User: The target is RNA polymerase subunit sigma-70 from Bacteroidota, possibly just one domain of it.

Target sequence: MEGCIRKESKAQETLYKAYFGYALSVALLYSNSRDEAVETVDDSFMKVFSEIARFNPAQSFKGWLRKIVINTAIDRIRRNSRNRLLQEELPDWIPNDTPGVESSLSAGEIAAMLGNLPHIHKTVFCLFDIEGYSHEEISKKLKIPESTSRVYLTRARKRMRELYEYNFNHKPGRS

Starting binder: MVERLIEGFLDDPEAIEQARKELPPELFERGQEAGREYRARPTDEAEAQLLAVRTALAILAPDFYDRFLDRVR

Here is the predicted structure of the unmutated complex.
Amino acid sequence: MEGCIRKESKAQETLYKAYFGYALSVALLYSNSRDEAVETVDDSFMKVFSEIARFNPAQSFKGWLRKIVINTAIDRIRRNSRNRLLQEELPDWIPNDTPGVESSLSAGEIAAMLGNLPHIHKTVFCLFDIEGYSHEEISKKLKIPESTSRVYLTRARKRMRELYEYNFNHKPGRS
Amino acid sequence: MVERLIEGFLDDPEAIEQARKELPPELFERGQEAGREYRARPTDEAEAQLLAVRTALAILAPDFYDRFLDRVR
């Protein structure tokens, strides 16, 4: 019995290490801090380990893991929605010598820009524009009206475009 | 979703031509390259590039991007 547990533990460690970076990149989109994202990832892998025997190998494991990470993050958001996470102040976005010379976004730049949004706006943006959920599905996941989901998306997109234009677009006006 | 975005950049000739006309050239080319890499090998790097393309579409060309997402109806 202990030998089987040790084999499962080593297999679990291997799986965790193989997918930790991917899972963290997903969790960061729905988290206010790296520490929160790591906690979400760890919670997600507990669910993975308890459910992997029922995973359908004909389906994408990364896709299945991604849904677990997102749902875990949303559960945490709903538990803390009226607490510190939503009240954590975001700095005003102020351009500095950040390379506005890049005409396209990188994944790191996207994460930094999303960090300037209220958590709920960022969450709706990611669920709709990145994951492709409908406003009806988002409404059910977050327990908000569909109309509220639409408003949050509009605000998130506007803020993201302002951040992009301020950081990357306004430099080329000299030529 | 992801597959619909890739179809619009790589598979559907009318969607490809529309994307070429409506998007900045660099974004169009990034979309095609990210789509090819993801289709060939969906690595973390390929997903990161596709994430960047999706985000750029959502903020810089939202009407174009919403047509991709709304194709279900």

Reply: All structures and changes in binding discussed here are computed, not measured.

User: Take the starting binder as the template. How would affinity compare with Pro62Gly and Leu69Ile?

Reply: Predicted affinity is lower, so the template stays. In the binder's fifth helix, Pro62 grazes target Arg157 and Arg161, and Leu69 grazes target Asp129. Glycine reaches only Arg157, and isoleucine has no steady partner. Binder Leu51 also leaves target Ile130. Either replacement could be responsible.

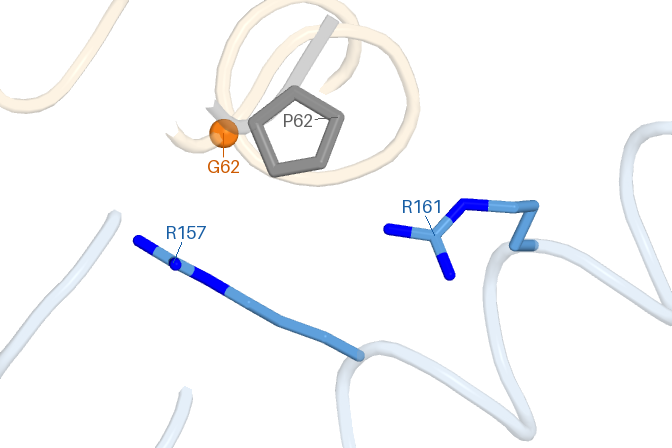
Pro62Gly near target Arg157 and Arg161, with the old side chain gray, the new one orange and target residues blue. The close-ups each come from a single predicted structure, whose polar contacts are dashed; only those that persist from model to model count as bonds in the text.

User: Does Glu26Lys weaken or strengthen the association?

Reply: It is predicted to weaken it greatly. Glu26, in the binder's third helix, hydrogen-bonds to and rests against target Ser103. With lysine, no reliable bound arrangement emerges. Reversing the charge may spoil this polar contact, especially as lysine cannot accept a hydrogen bond.

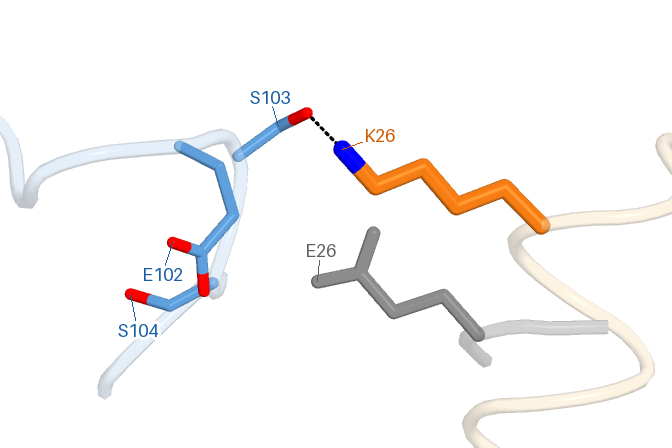
Glu26Lys with target Glu102, Ser103 and Ser104.

User: How would Asp44Asn change the interaction?

Reply: It is expected to strengthen it, and this design becomes the template. Asp44, in the binder's fourth helix, forms a salt bridge with target Lys62, while asparagine has no steady contact. Binder Arg54 no longer sits close to the like-charged target Arg66, which may help, but the contacts do not clearly explain the gain.

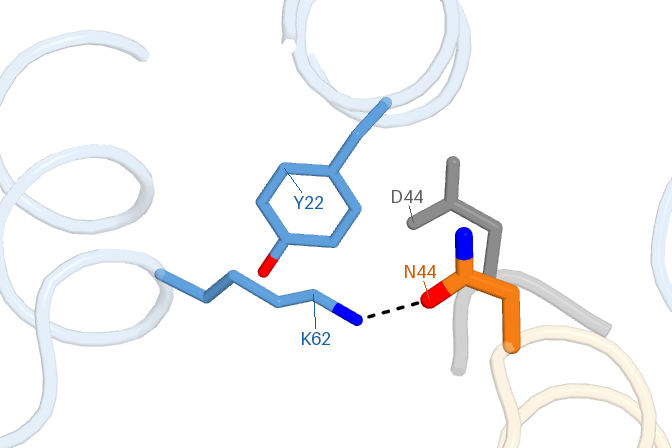
Asp44Asn with target Tyr22 and Lys62.

User: Is a design with Arg54Asn and Leu69Gln worth synthesizing for tighter binding?

Reply: No, it is predicted to bind less well. Arg54, in the binder's fourth helix, hydrogen-bonds to the backbone of target Ile130, whereas the shorter asparagine bonds to that of Asp129. Neither residue at binder position 69 makes a steady contact here, and the two effects cannot be separated.

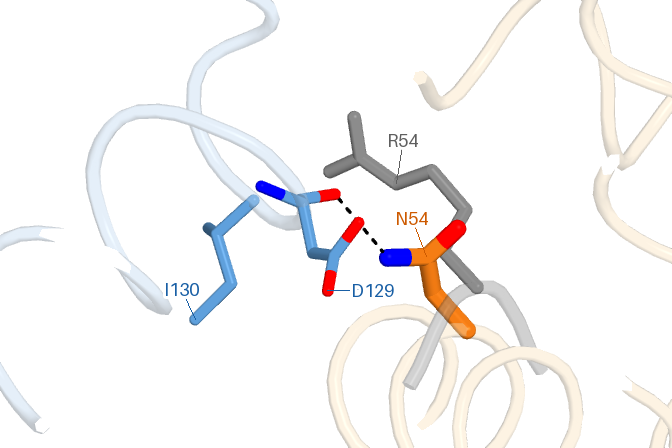
Arg54Asn with target Asp129 and Ile130.

User: Imagine the template with only Arg30Phe changed. How would affinity compare?

Reply: Computed affinity is far lower. Arg30, in the binder's third helix, only brushes target Leu105 in this template, though it bonds to that residue's backbone in the starting complex. Phenylalanine leaves the binder without a dependable placement. A rigid ring unable to donate hydrogen bonds may suit this target loop poorly.

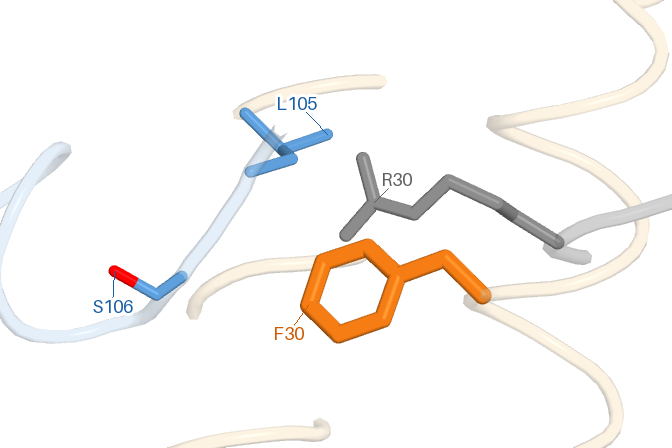
Arg30Phe with target Leu105 and Ser106.

User: Does Asp66Lys strengthen or weaken binding?

Reply: It weakens predicted binding sharply. Asp66, in the binder's fifth helix, forms a salt bridge with target Arg157, and lysine finds no stable partner. Putting a positive charge where a negative one paired with arginine is the likely cost. Binder Arg54 also moves back near target Arg66.

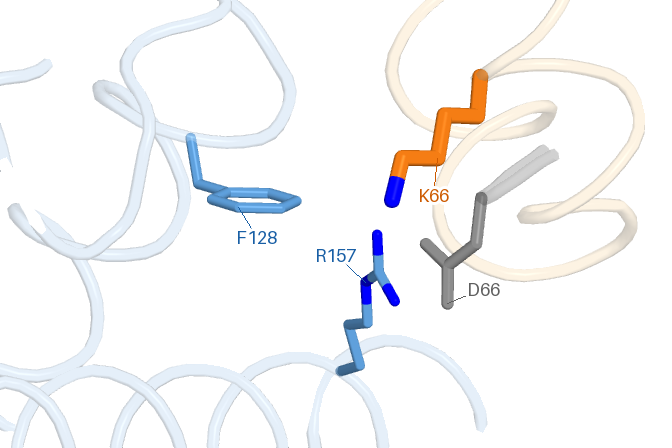
Asp66Lys with target Phe128 and Arg157.

User: What would Ala52Val do to the interaction?

Reply: It is predicted to strengthen it, so valine joins Asn44 in the template. In the binder's fourth helix, Ala52 touches only target Leu105. Valine keeps that contact and adds Ser106, Ala107 and Ile110. Its extra methyl groups probably fill a largely nonpolar space that alanine leaves open.

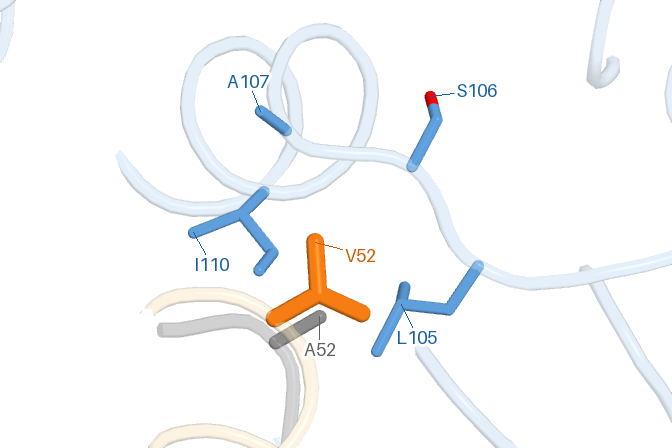
Ala52Val with target Leu105, Ser106, Ala107 and Ile110.

User: Is Tyr65Asn worth making if I want a tighter binder?

Reply: No, modelled binding is weaker. Tyr65, in the binder's fifth helix, lies against target Asp129 and hydrogen-bonds to its backbone. Asparagine still bonds to Asp129 but loses the packing, suggesting that the ring's surface matters as well as its hydroxyl.

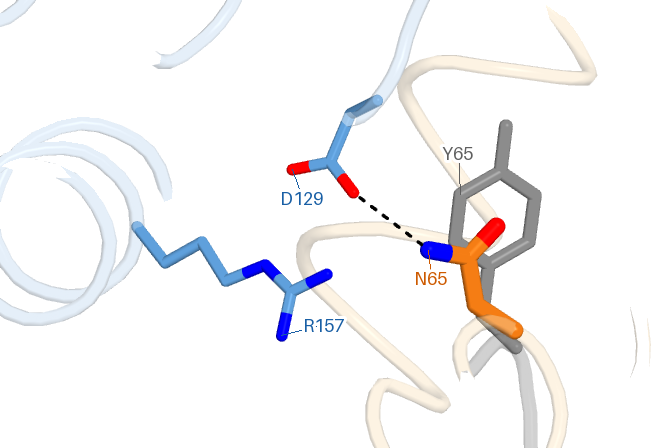
Tyr65Asn with target Asp129 and Arg157.

User: How would affinity compare with Leu69Asp alone?

Reply: It is predicted to be much lower. In the current template, binder Leu69 nestles against target Phe128. Aspartate scarcely reaches that ring, and binder Arg73 loses its contact with target Ser134. A short, charged side chain is probably a poor partner for this aromatic surface.

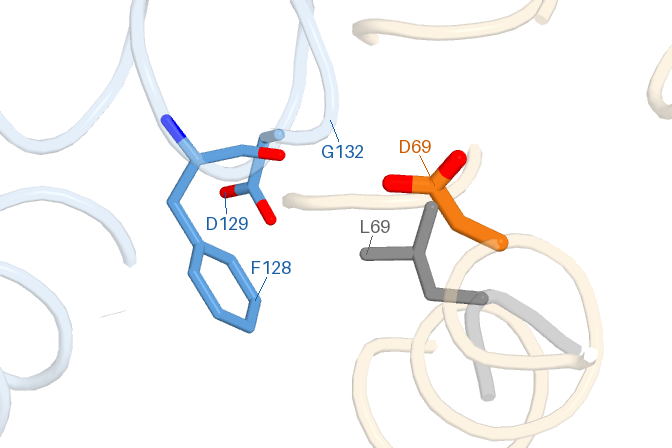
Leu69Asp with target Phe128, Asp129 and Gly132.

User: Does Glu26Leu weaken or strengthen the association?

Reply: The prediction is that it weakens it. Binder Glu26 now hydrogen-bonds to target Ser104, while leucine makes no lasting contact, and binder Pro62 comes away from target Arg157. Together with the lysine result, this suggests that the serine-rich loop prefers a hydrogen-bond acceptor here.

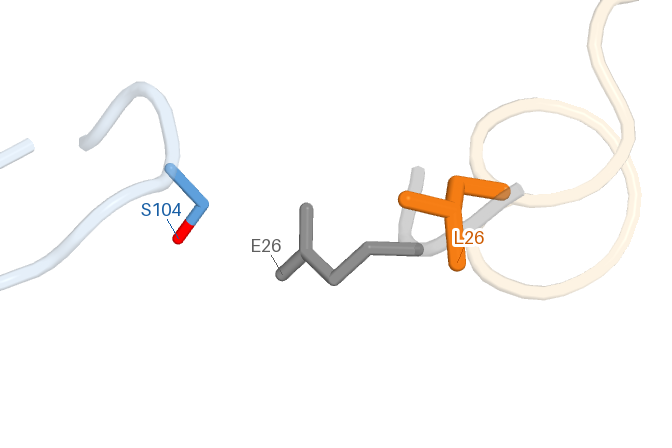
Glu26Leu with target Ser104.

User: How would Arg30Gln with Arg54Lys change the interaction?

Reply: They are expected to weaken it. Binder Arg30 bonds to target Ser104 and the Leu105 backbone, and glutamine keeps only the latter. Lys54 preserves arginine's bond to the target Ile130 backbone and also leans on that residue. Despite new contacts elsewhere, binder Leu51 and Leu69 lose their packing on target Ile130 and Phe128. Neither replacement can be singled out.

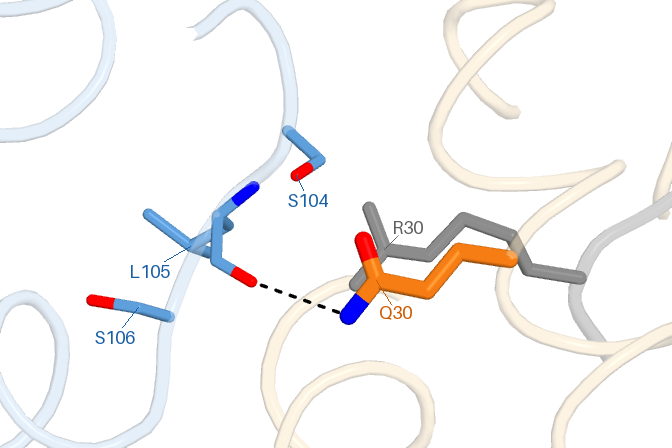
Arg30Gln with target Ser104, Leu105 and Ser106.

User: Would Met1Trp be worth synthesizing for tighter binding?

Reply: No, it is predicted to bind far more weakly. Met1, at the binder's N-terminus, skims target Ile130, Glu131 and Gly132. Tryptophan settles on Gly132, while binder Leu69 and Arg73 lose their contacts with target Phe128 and Ser134. The bulky ring may crowd the binder's other end away.

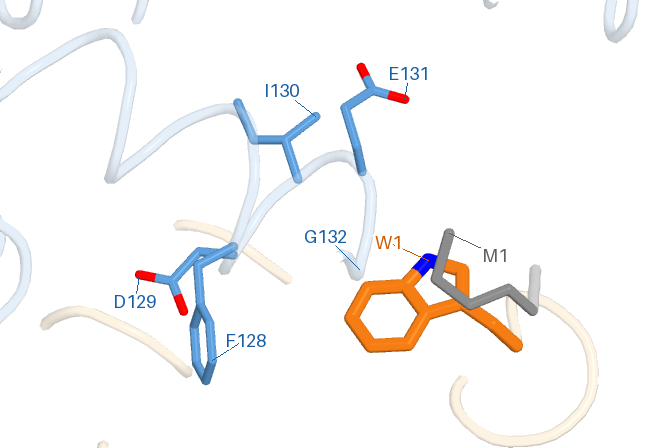
Met1Trp with target Phe128, Asp129, Ile130, Glu131 and Gly132.

User: Suppose the only difference is Arg73Gln. How would affinity compare?

Reply: Predicted affinity is roughly unchanged, and the template keeps arginine. The binder's C-terminal Arg73 touches target Ser134 and forms a salt bridge with Glu137. Glutamine holds neither, and binder Leu69 slips off target Phe128. Why these losses cost so little is unclear, though terminal salt bridges are often loose.

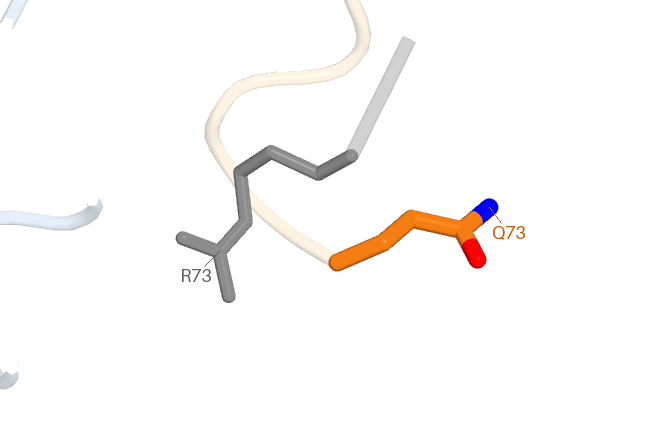
Arg73Gln, with the old binder laid onto the new pose and no target residue close enough to draw.

User: Do Arg54Tyr and Ile59Pro together weaken or strengthen binding?

Reply: They weaken it greatly in the prediction. Tyr54 trades arginine's bond to the target Ile130 backbone for one to Asp129. Ile59, in the binder's fourth helix, fits against target Phe125, Met160, Arg161 and Tyr164; proline loses Tyr164, though it bonds through its backbone to Arg161. The binder shifts, and its Leu51, Val52 and Thr55 each lose a packing partner. Proline may distort the helix, but tyrosine could also contribute.

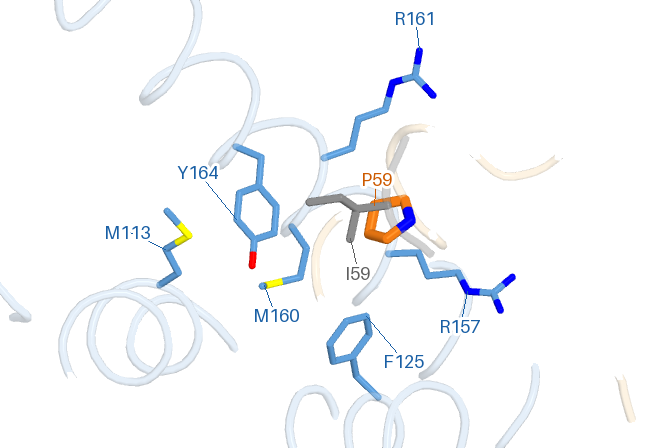
Ile59Pro with target Phe125, Met160, Arg161 and Tyr164.

User: How would Glu47Gly affect the interaction?

Reply: It is computed to weaken it. Glu47, in the binder's fourth helix, forms a salt bridge with target Lys62, and glycine makes no steady contact. With binder Asp44 already replaced, this removes the remaining acidic partner of that lysine, which plausibly explains the loss.

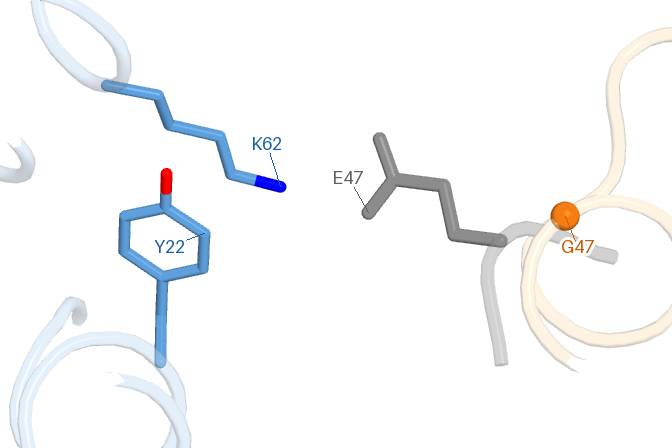
Glu47Gly with target Tyr22 and Lys62.

User: Is Arg30Tyr with Arg54His worth making for tighter binding?

Reply: No, predicted binding is far weaker. The two binder arginines hydrogen-bond to target Ser104 and the backbones of Leu105 and Ile130. With both replaced, no trustworthy complex forms. This echoes Arg30Phe and may again reflect a ring at position 30, though histidine's share is unknown.

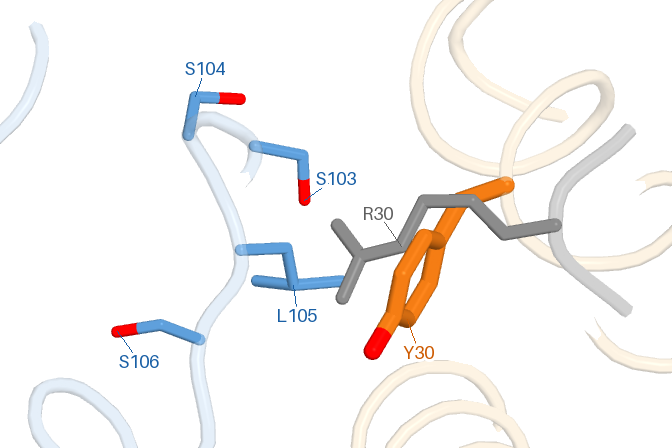
Arg30Tyr with target Ser103, Ser104, Leu105 and Ser106.

User: Imagine the template with Ala56Met and Ala58Gly. How would affinity compare?

Reply: Predicted affinity is higher, and both are carried forward. In the binder's fourth helix, Ala56 lightly touches target Leu105, and methionine also brushes Tyr164. Ala58 rests on target Asp129, whereas glycine makes a backbone hydrogen bond to Arg157, perhaps because losing the methyl allows a closer approach. Binder Asn44 and Arg73 gain packing on target Tyr22 and Phe128, although binder Arg54 again nears target Arg66. The credit cannot be divided between the replacements.

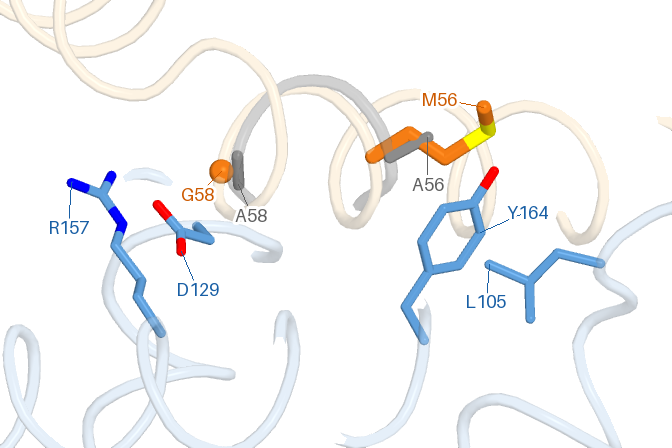
Ala58Gly and Ala56Met with target Leu105, Asp129, Arg157 and Tyr164.

User: Which design is best overall?

Reply: The one combining Asp44Asn, Ala52Val, Ala56Met and Ala58Gly. It is predicted to bind far better than the start, with a confidently modelled interface.

Final binder: MVERLIEGFLDDPEAIEQARKELPPELFERGQEAGREYRARPTNEAEAQLLVVRTMLGILAPDFYDRFLDRVR

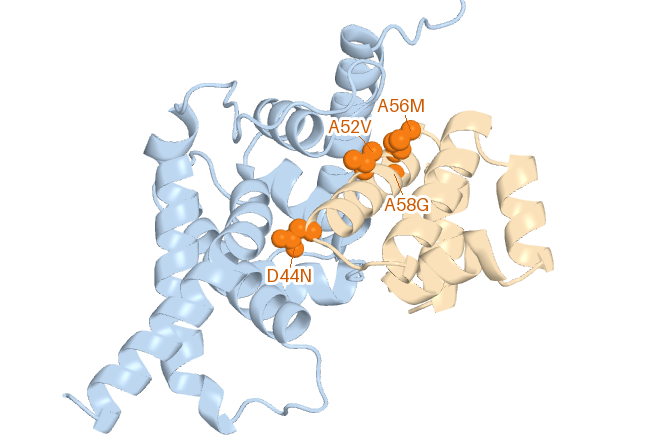
The final complex, with the target pale blue, the binder pale orange and side chains that differ from the start as orange spheres.

User: What does this target want from a binder?

Reply: The predictions favor a closely packed fourth helix. Binder Leu51, Val52, Thr55, Ile59 and Leu60 cover a largely nonpolar surface including target Leu105, Ile110, Phe125, Ile130, Met160 and Tyr164. Valine is preferred to alanine at 52, and Met56 with Gly58 is favored as a pair. In the fifth helix, they favor Tyr65 against target Asp129 and Leu69 against Phe128.

Around this core, the predictions favor acidic binder residues at 47 and 66, facing target Lys62 and Arg157, but neutral asparagine at 44. Arg30 suits the target's serine-rich loop, as does Glu26, although it has no steady contact in the final model. Arg54 bonds to the target Ile130 backbone, but is never replaced alone, so its importance is less certain. Position 73 tolerates glutamine.

The predictions argue most strongly against lysine at binder position 26 or 66, aspartate at 69, tryptophan at 1 and phenylalanine at 30. Tyrosine at 30 and proline at 59 also look risky, though each appears only alongside another replacement.